Interviewer: The target is a DUF4440 domain-containing protein from Gammaproteobacteria: MEIEADLIEKERALLSFEVRRSPAKLRSLLSSDFLEIGTSGDFFGLDSVLDCLPQESAWSAISQDFEHRRLSSDLIQLFYRVAISRQNGLGTSYSRRTSIWRKEGSDWKMVYNQGTAISPFEVQS

The starting nanobody, numbered sequentially along its chain, is: QLQLVESGGGLVQAGGSMRLSCAASRNIKHYSVGWHRQAPGKQRELVAKIHKDDTSYADSVKGRFTISRDNTKNTVYLQMNSLKVEDTAVYYCAAYVGSDGLDYWGQGTQVTVSS

In silico complex, binder last:
């Protein structure tokens, strides 16, 4: 299996309710030095993710249009678009995201994610 | 589940001051917390936001409103000075991690500024 396909699978897992509710699963996918800039501009790390994400109600995400580039033997960057639908009827948000995955021993973990709000796009079903 | 309760609203004369409180049911130090307001017939707007030590304000309230946080009391405050009739609205507290997750909202508290 190409590493790109594996990392895309891991990226989609991080958007799932099952993974986001689980500190153990989050730690298996996120590096100890993970950092994120959210679509609101907030800057936060792993401690915030572990404290806050398990408290979220379920929402759904559709991610698409993945691209990648290799920055080094141990670093791969992903790019994609995501539509997130909230269950409380609050509408759908749209963003373009980038993430950086780093090889850590025999595993790969995300070290960075950044989201930028964009105009709505056609979601592939 | 995080619960938020606003208090401190009421009637105040123009030029006066008022402090709103948003009490949270758990520690909120990792959350971004914002005050929003909605005047009759208008869209809800973000007025002030605090995340860790970073604050931001809508242009309409800069220099008059101050957001602050007391993590030992799990409470976020909005100090509103030099109030104008245009500040009349229902004020809502909201908490979230970034804009990609679930927002938690309080019930709102009415602020009425009389001329």
């Amino acid at each position: 299996m190409e590493i790109e396909a594996d990392l895309i699978e891991k990226e989609r897992a991080l958007l799932s309710f099952e993974v986001r509710r689980s500190p153990a699963k989050l730690r298996s996918l996120l590096s100890s030095d993970f950092l994120e800039i959210g679509t609101s501009g907030d800057f936060f790390g792993l401690d915030s993710v572990l404290d806050c994400l398990p408290q979220e109600s379920a929402w759904s995400a559709i991610s698409q249009d993945f691209e990648h580039r290799r920055l080094s033997s141990d670093l791969i960057q992903l790019f994609y678009r995501v539509a997130i639908s909230r269950q409380n009827g609050l509408g759908t948000s749209y963003s373009r995201r980038t993430s950086i995955w780093r090889k850590e021993g025999s595993d790969w973990k995300m070290v960075y994610n950044q989201g930028t709000a964009i105009s709505p796009f056609e979601v592939q079903s | 589940q995080l619960q938020l309760v606003e208090s401190g609203g009421g009637l105040v004369q123009a030029g006066g001051s008022m402090r709103l409180s948003c009490a949270a049911s758990r520690n909120i130090k990792h959350y971004s917390v914002g005050w929003h307001r909605q005047a009759p017939g208008k869209q809800r707007e973000l007025v002030a936001k605090i995340h860790k030590d970073d604050t931001s304000y809508a242009d309409s309230v800069k220099g008059r409103f101050t957001i602050s946080r007391d993590n030992t009391k799990n409470t976020v405050y909005l100090q509103m000075n030099s109030l104008k009739v245009e500040d009349t609205a229902v004020y809502y507290c909201a908490a979230y991690v970034g804009s990609d997750g679930l927002d938690y909202w309080g019930q709102g508290t009415q602020v009425t500024v009389s001329s």

Designer: All structures here are modelled, and the effects on binding are predicted from them rather than measured.

Interviewer: What does S32Y, in the nanobody's CDR1, do?

Designer: Predicted binding is much weaker. S32 hydrogen-bonds to the target's D42, a strand residue, and the tyrosine mutant has no reliable placement on the target. A large ring probably does not fit where the small serine sits.

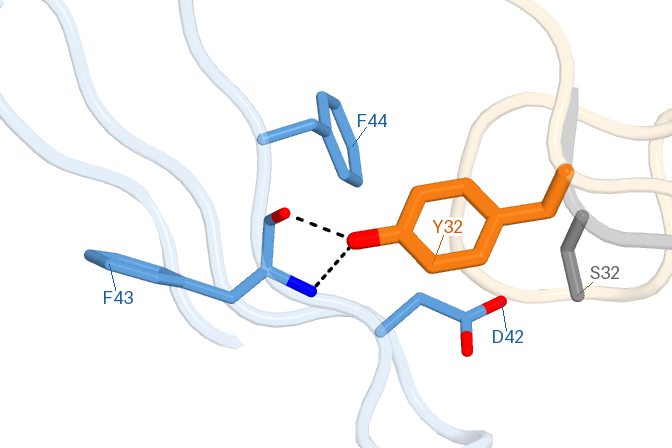
S32Y near target D42, F43 and F44, with the old side chain in gray, the new one in orange and target residues in blue. Each close-up shows one of several predicted models, with close polar atoms joined by dashes; the discussion ignores those that don't recur across predictions.

Interviewer: And R26I, also in CDR1?

Designer: That edit is predicted to impair binding. R26 forms a salt bridge with target D51 and rests against Q55 on the same helix. Isoleucine cannot pair with a charge, which may explain the loss, though its own contacts are uncertain.

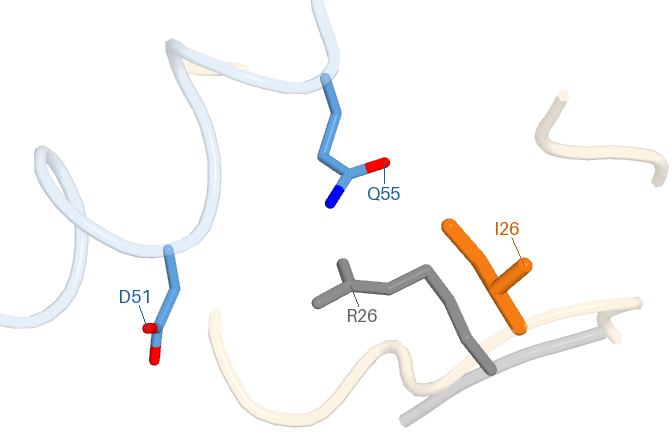
R26I beside target D51 and Q55.

Interviewer: What about R26Y?

Designer: This mutant is expected to be a weaker binder than the starting design. Tyrosine lies against target D51 and Q55 and hydrogen-bonds to D51, while the binder's D100 gains contact with target T39. Those contacts apparently do not make up for the salt bridge.

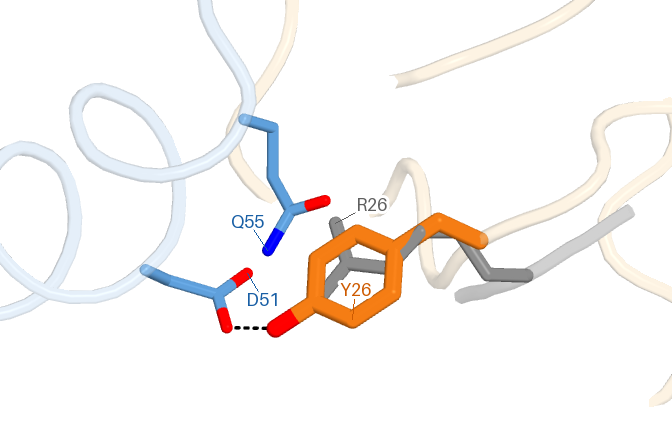
R26Y with target D51 and Q55.

Interviewer: How does G101R fare in CDR3?

Designer: The modelled interface deteriorates sharply. G101 only grazes the target's R86, and the mutant cannot be placed with confidence. Arginine could crowd the loop, repel R86, or disfavor a backbone shape that glycine allows.

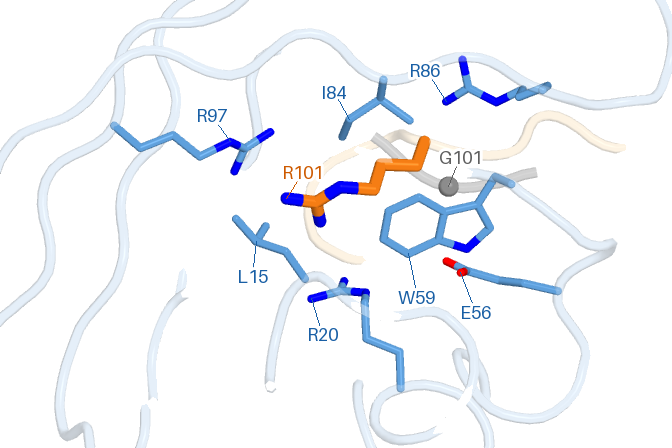
G101R among target residues including W59, R86 and R97.

Interviewer: In CDR2, what happens with H51N?

Designer: Predicted binding is weaker. The binder's H51 sits against target D42. There is no dependable structure for the mutant, but the smaller asparagine may lose the packing that the ring provides.

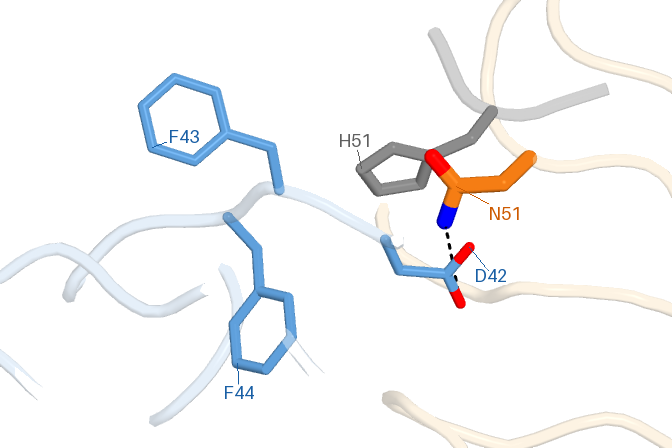
H51N near target D42, F43 and F44.

Interviewer: Suppose K49I in CDR2 comes together with S99T in CDR3.

Designer: The pair is predicted to impair binding severely. The binder's K49 makes a salt bridge with target D42, and its S99 hydrogen-bonds to target T39 and the backbone of S40. Isoleucine removes the charge, while threonine adds a methyl group beside that target loop. The new contacts are unclear, and neither edit can be blamed alone.

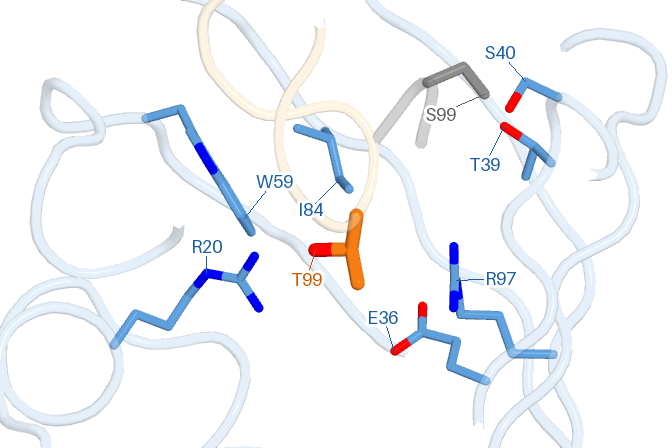
S99T, with the mutant laid onto the earlier design's pose, near target T39, S40 and R97.

Interviewer: What does Y31Q do in CDR1?

Designer: It is expected to give a much weaker binder. Y31 lies against C52 on the target helix. Glutamine plausibly covers that fairly nonpolar side chain less well than an aromatic ring does, although how this mutant would sit is unresolved.

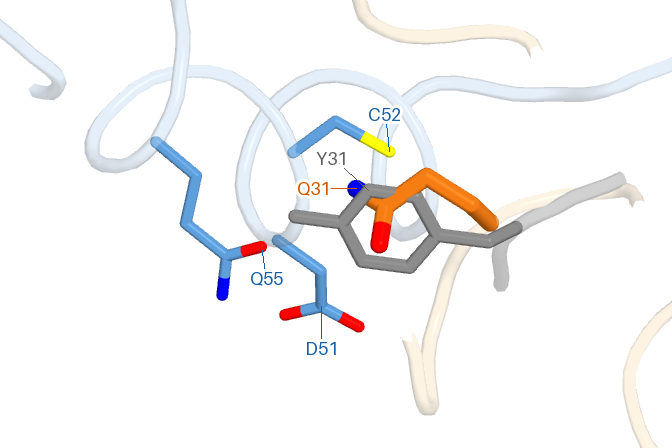
Y31Q beside target D51, C52 and Q55.

Interviewer: Back in CDR2, what about H51E?

Designer: Predicted binding is far weaker, and no convincing bound arrangement emerges. The edit replaces the ring touching target D42 with a negative charge, so repulsion may add to the loss of histidine's fit.

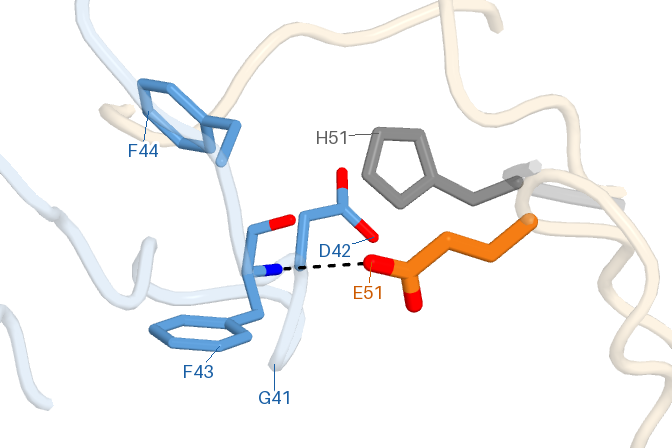
H51E with target G41, D42, F43 and F44.

Interviewer: And R26H in CDR1?

Designer: The modelled interface deteriorates. The new contacts are uncertain, but histidine is shorter than arginine and mostly neutral. Like isoleucine and tyrosine, it is unlikely to replace the salt bridge to target D51.

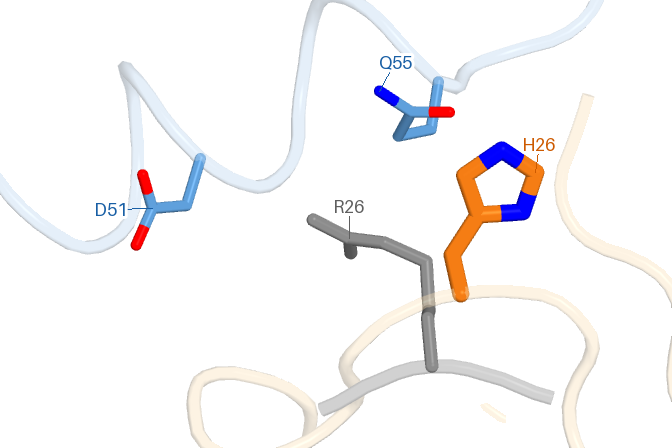
R26H next to target D51 and Q55.

Interviewer: How do D100L and L102P fare together in CDR3?

Designer: They are predicted to impair binding. The binder's D100 forms a salt bridge with target R97, despite lying near the acidic target E36, and its L102 touches target S57. Leucine at 100 removes the charge and proline constrains the backbone. Either could matter, and there is no trustworthy mutant structure to consult.

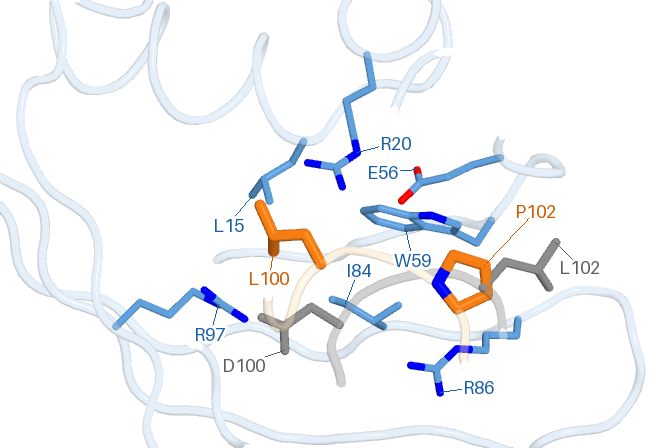
D100L and L102P among target residues including E56, W59, R86 and R97.

Interviewer: What if R26Y is combined with Y31E?

Designer: Predicted binding is much weaker, with no clear placement on the target. The binder gives up both the arginine paired with target D51 and the ring against target C52. R26Y alone costs less, which suggests that glutamate at 31 adds harm, perhaps by bringing negative charge to an acidic helix.

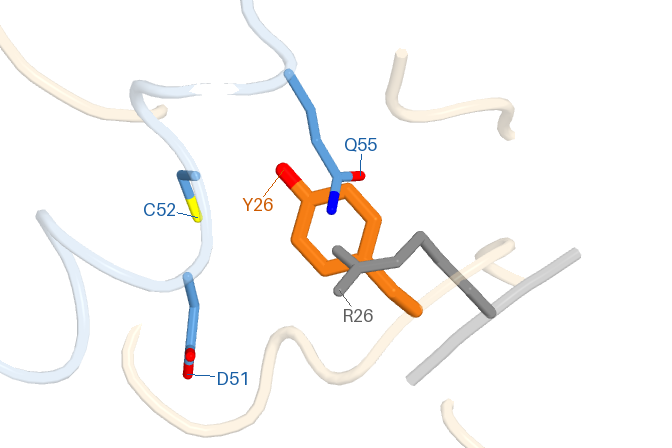
R26Y near target D51, C52 and Q55.

Interviewer: What does S99D do in CDR3?

Designer: The modelled interface improves. Serine hydrogen-bonds to target T39 and the S40 backbone, whereas aspartate rests on T39, bonds to its backbone and forms a salt bridge with target R97. The binder's D100 loses its own bridge to R97 and settles against target S40, and the backbone of binder G98 gains hydrogen bonds to S40. This arrangement seems to outweigh having D99 near the like charge of target E36. The mutant becomes the working design.

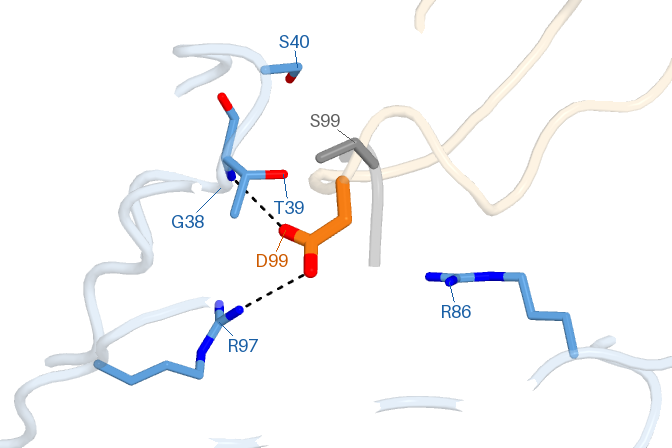
S99D with target G38, T39, S40, R86 and R97.

Interviewer: On that design, what about V97F with L102Q, both in CDR3?

Designer: This mutant is expected to be a stronger binder. Valine touches target F44 and C52, and phenylalanine keeps both while reaching target S48, V49 and L53, a largely hydrophobic patch suited to a big ring. L102, which by now rests on target R86, becomes a glutamine that keeps the contact and adds hydrogen bonds with R86 and the backbone of target G91.

Elsewhere, binder R26 switches its salt bridge from target D51 to E56, binder H30 gains a hydrogen bond to D51, and binder G98 loses its bond to the target's S40 backbone. The credit cannot be divided between the edits, and both join the working design.

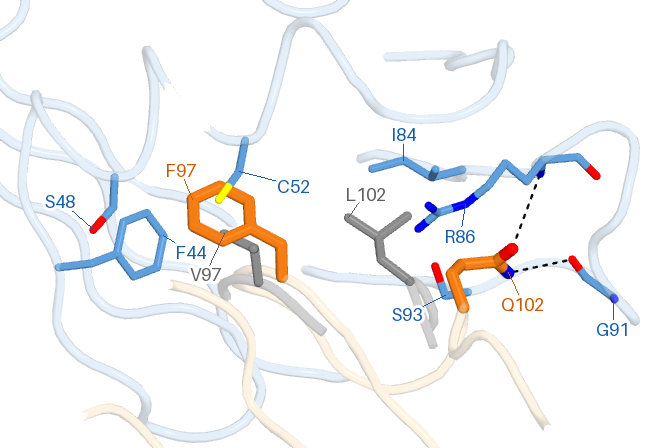
V97F and L102Q with target residues including F44, C52, R86 and G91.

Interviewer: And Y96V, in the same loop?

Designer: Predicted binding is weaker than for the working design. Y96 leans on target S40 and hydrogen-bonds to it, while valine makes no lasting contact with the target. It probably lacks the reach, and it has no hydroxyl to offer.

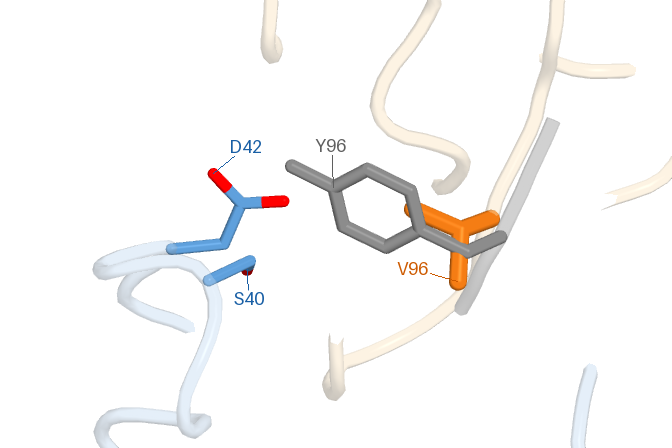
Y96V near target S40 and D42.

Interviewer: What happens with D99S, restoring the original serine?

Designer: The reversal is predicted to impair binding. Serine hydrogen-bonds to target T39 and S40, and the salt bridge with target R97 passes back to binder D100. Meanwhile, the binder's R26 and Y31 lose their bonds to target E56. Aspartate is thus favored at 99 in two backgrounds, perhaps because R97 is better engaged from there, and it stays.

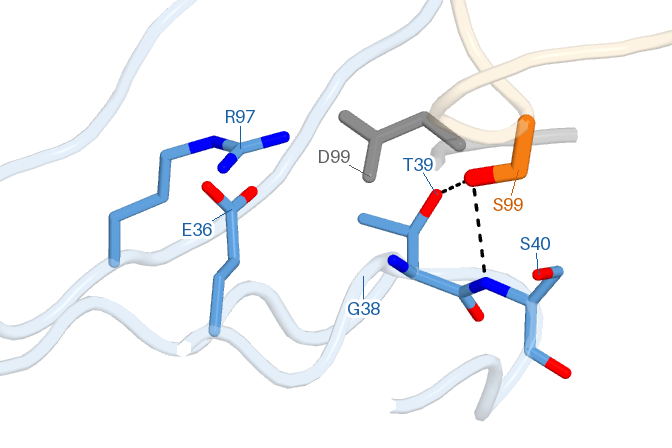
D99S beside target E36, G38, T39, S40 and R97.

Interviewer: How about H30N in CDR1?

Designer: Predicted binding is essentially unchanged. Asparagine keeps histidine's hydrogen bonds to target S48 and D51, though it no longer lies against D51 and C52. That suggests the polar bonds matter more here than the ring. The working design retains H30.

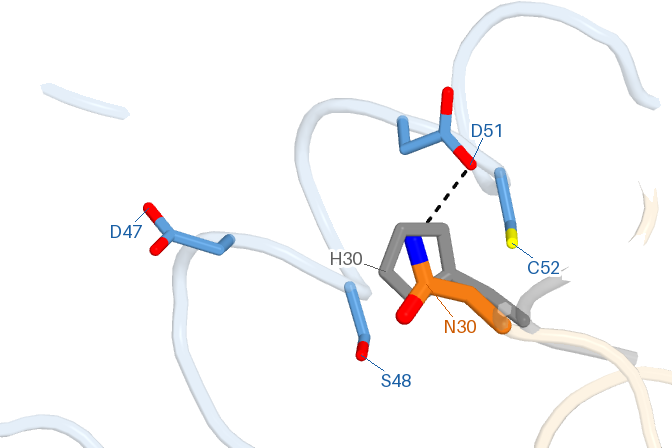
H30N with target D47, S48, D51 and C52.

Interviewer: What does D100S do in CDR3?

Designer: Predicted binding is stronger, and the nanobody shifts on the target. D100 hydrogen-bonds to target T39 and touches S40, but has no salt bridge in the working design. Serine instead hydrogen-bonds to target E56 and rests against W59. Binder D99 gains contacts with target G38 and T39, and binder G101 forms a backbone-to-backbone hydrogen bond with target Q87, although R26 on the binder loses its bridge to E56.

Removing an unpaired negative charge beside D99 may let the loop settle better, but the shift makes a single cause hard to isolate. The edit is carried forward.

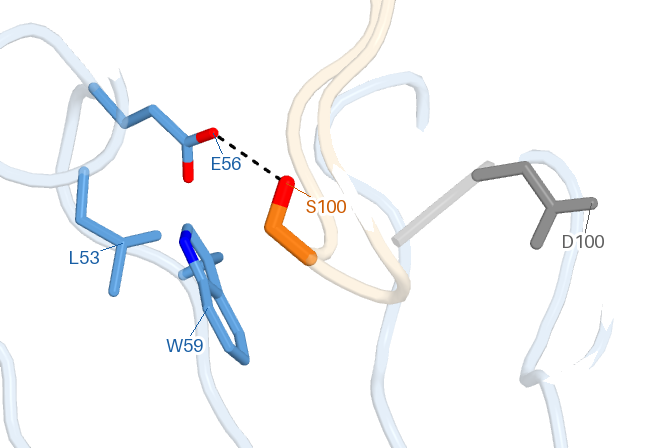
D100S, with the old binder laid onto the new pose, near target L53, E56 and W59.

Interviewer: And H51R in CDR2?

Designer: The modelled interface deteriorates greatly. Arginine keeps histidine's contact with target D42 and even adds a salt bridge, so the local contacts do not explain the result. The nanobody shifts, however, and while its Y96 and G98 gain contacts with target S40, its S100, D99 and H30 lose contacts with target E56, G38 and D47, respectively. Since neutral, acidic and basic replacements all fare worse, histidine's size and shape probably matter most. H51 stays.

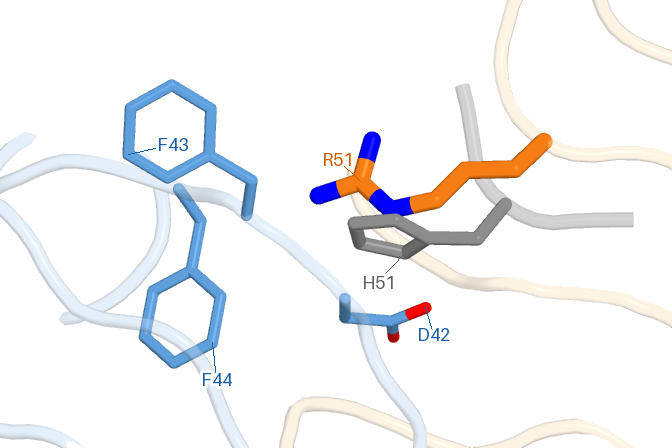
H51R beside target D42, F43 and F44.

Interviewer: Which design comes out best overall?

Designer: The one carrying V97F, S99D, D100S and L102Q, all in CDR3. Its interface is modelled with confidence, and it is expected to be a much stronger binder than the starting nanobody.

Its sequence is: QLQLVESGGGLVQAGGSMRLSCAASRNIKHYSVGWHRQAPGKQRELVAKIHKDDTSYADSVKGRFTISRDNTKNTVYLQMNSLKVEDTAVYYCAAYFGDSGQDYWGQGTQVTVSS

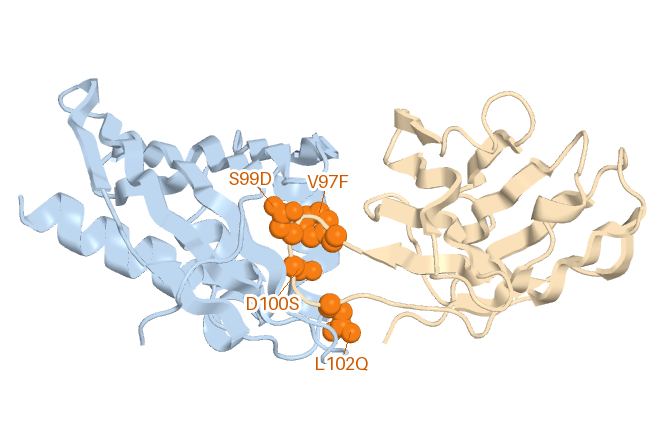
The whole final complex, with the target in pale blue, the binder in pale orange and the side chains that differ from the start as orange spheres.

Interviewer: So what does this target want from a binder?

Designer: The predictions favor aromatic cover for the patch around target F44, V49, C52 and L53, supplied by the binder's F97 and, at C52, Y31. They favor aspartate at binder position 99, pairing with target R97 and bonding to T39, followed by a small, neutral serine at 100 and glycine at 101. Glutamine at 102 ends up against target E56, S57 and Q87, though it and F97 are supported only as a pair.

Around target S40 and D42, they favor keeping the binder's small S32, its H51 ring, Y96 and probably the positive K49. Along the target helix, binder position 30 accepts histidine or asparagine as a hydrogen-bonding partner, and arginine is preferred at 26, although its salt bridge is absent from the final model.

They disfavor bulky replacements at binder positions 32 and 101, loss of the rings at 31 and 96, and replacement of H51, even when that adds a salt bridge.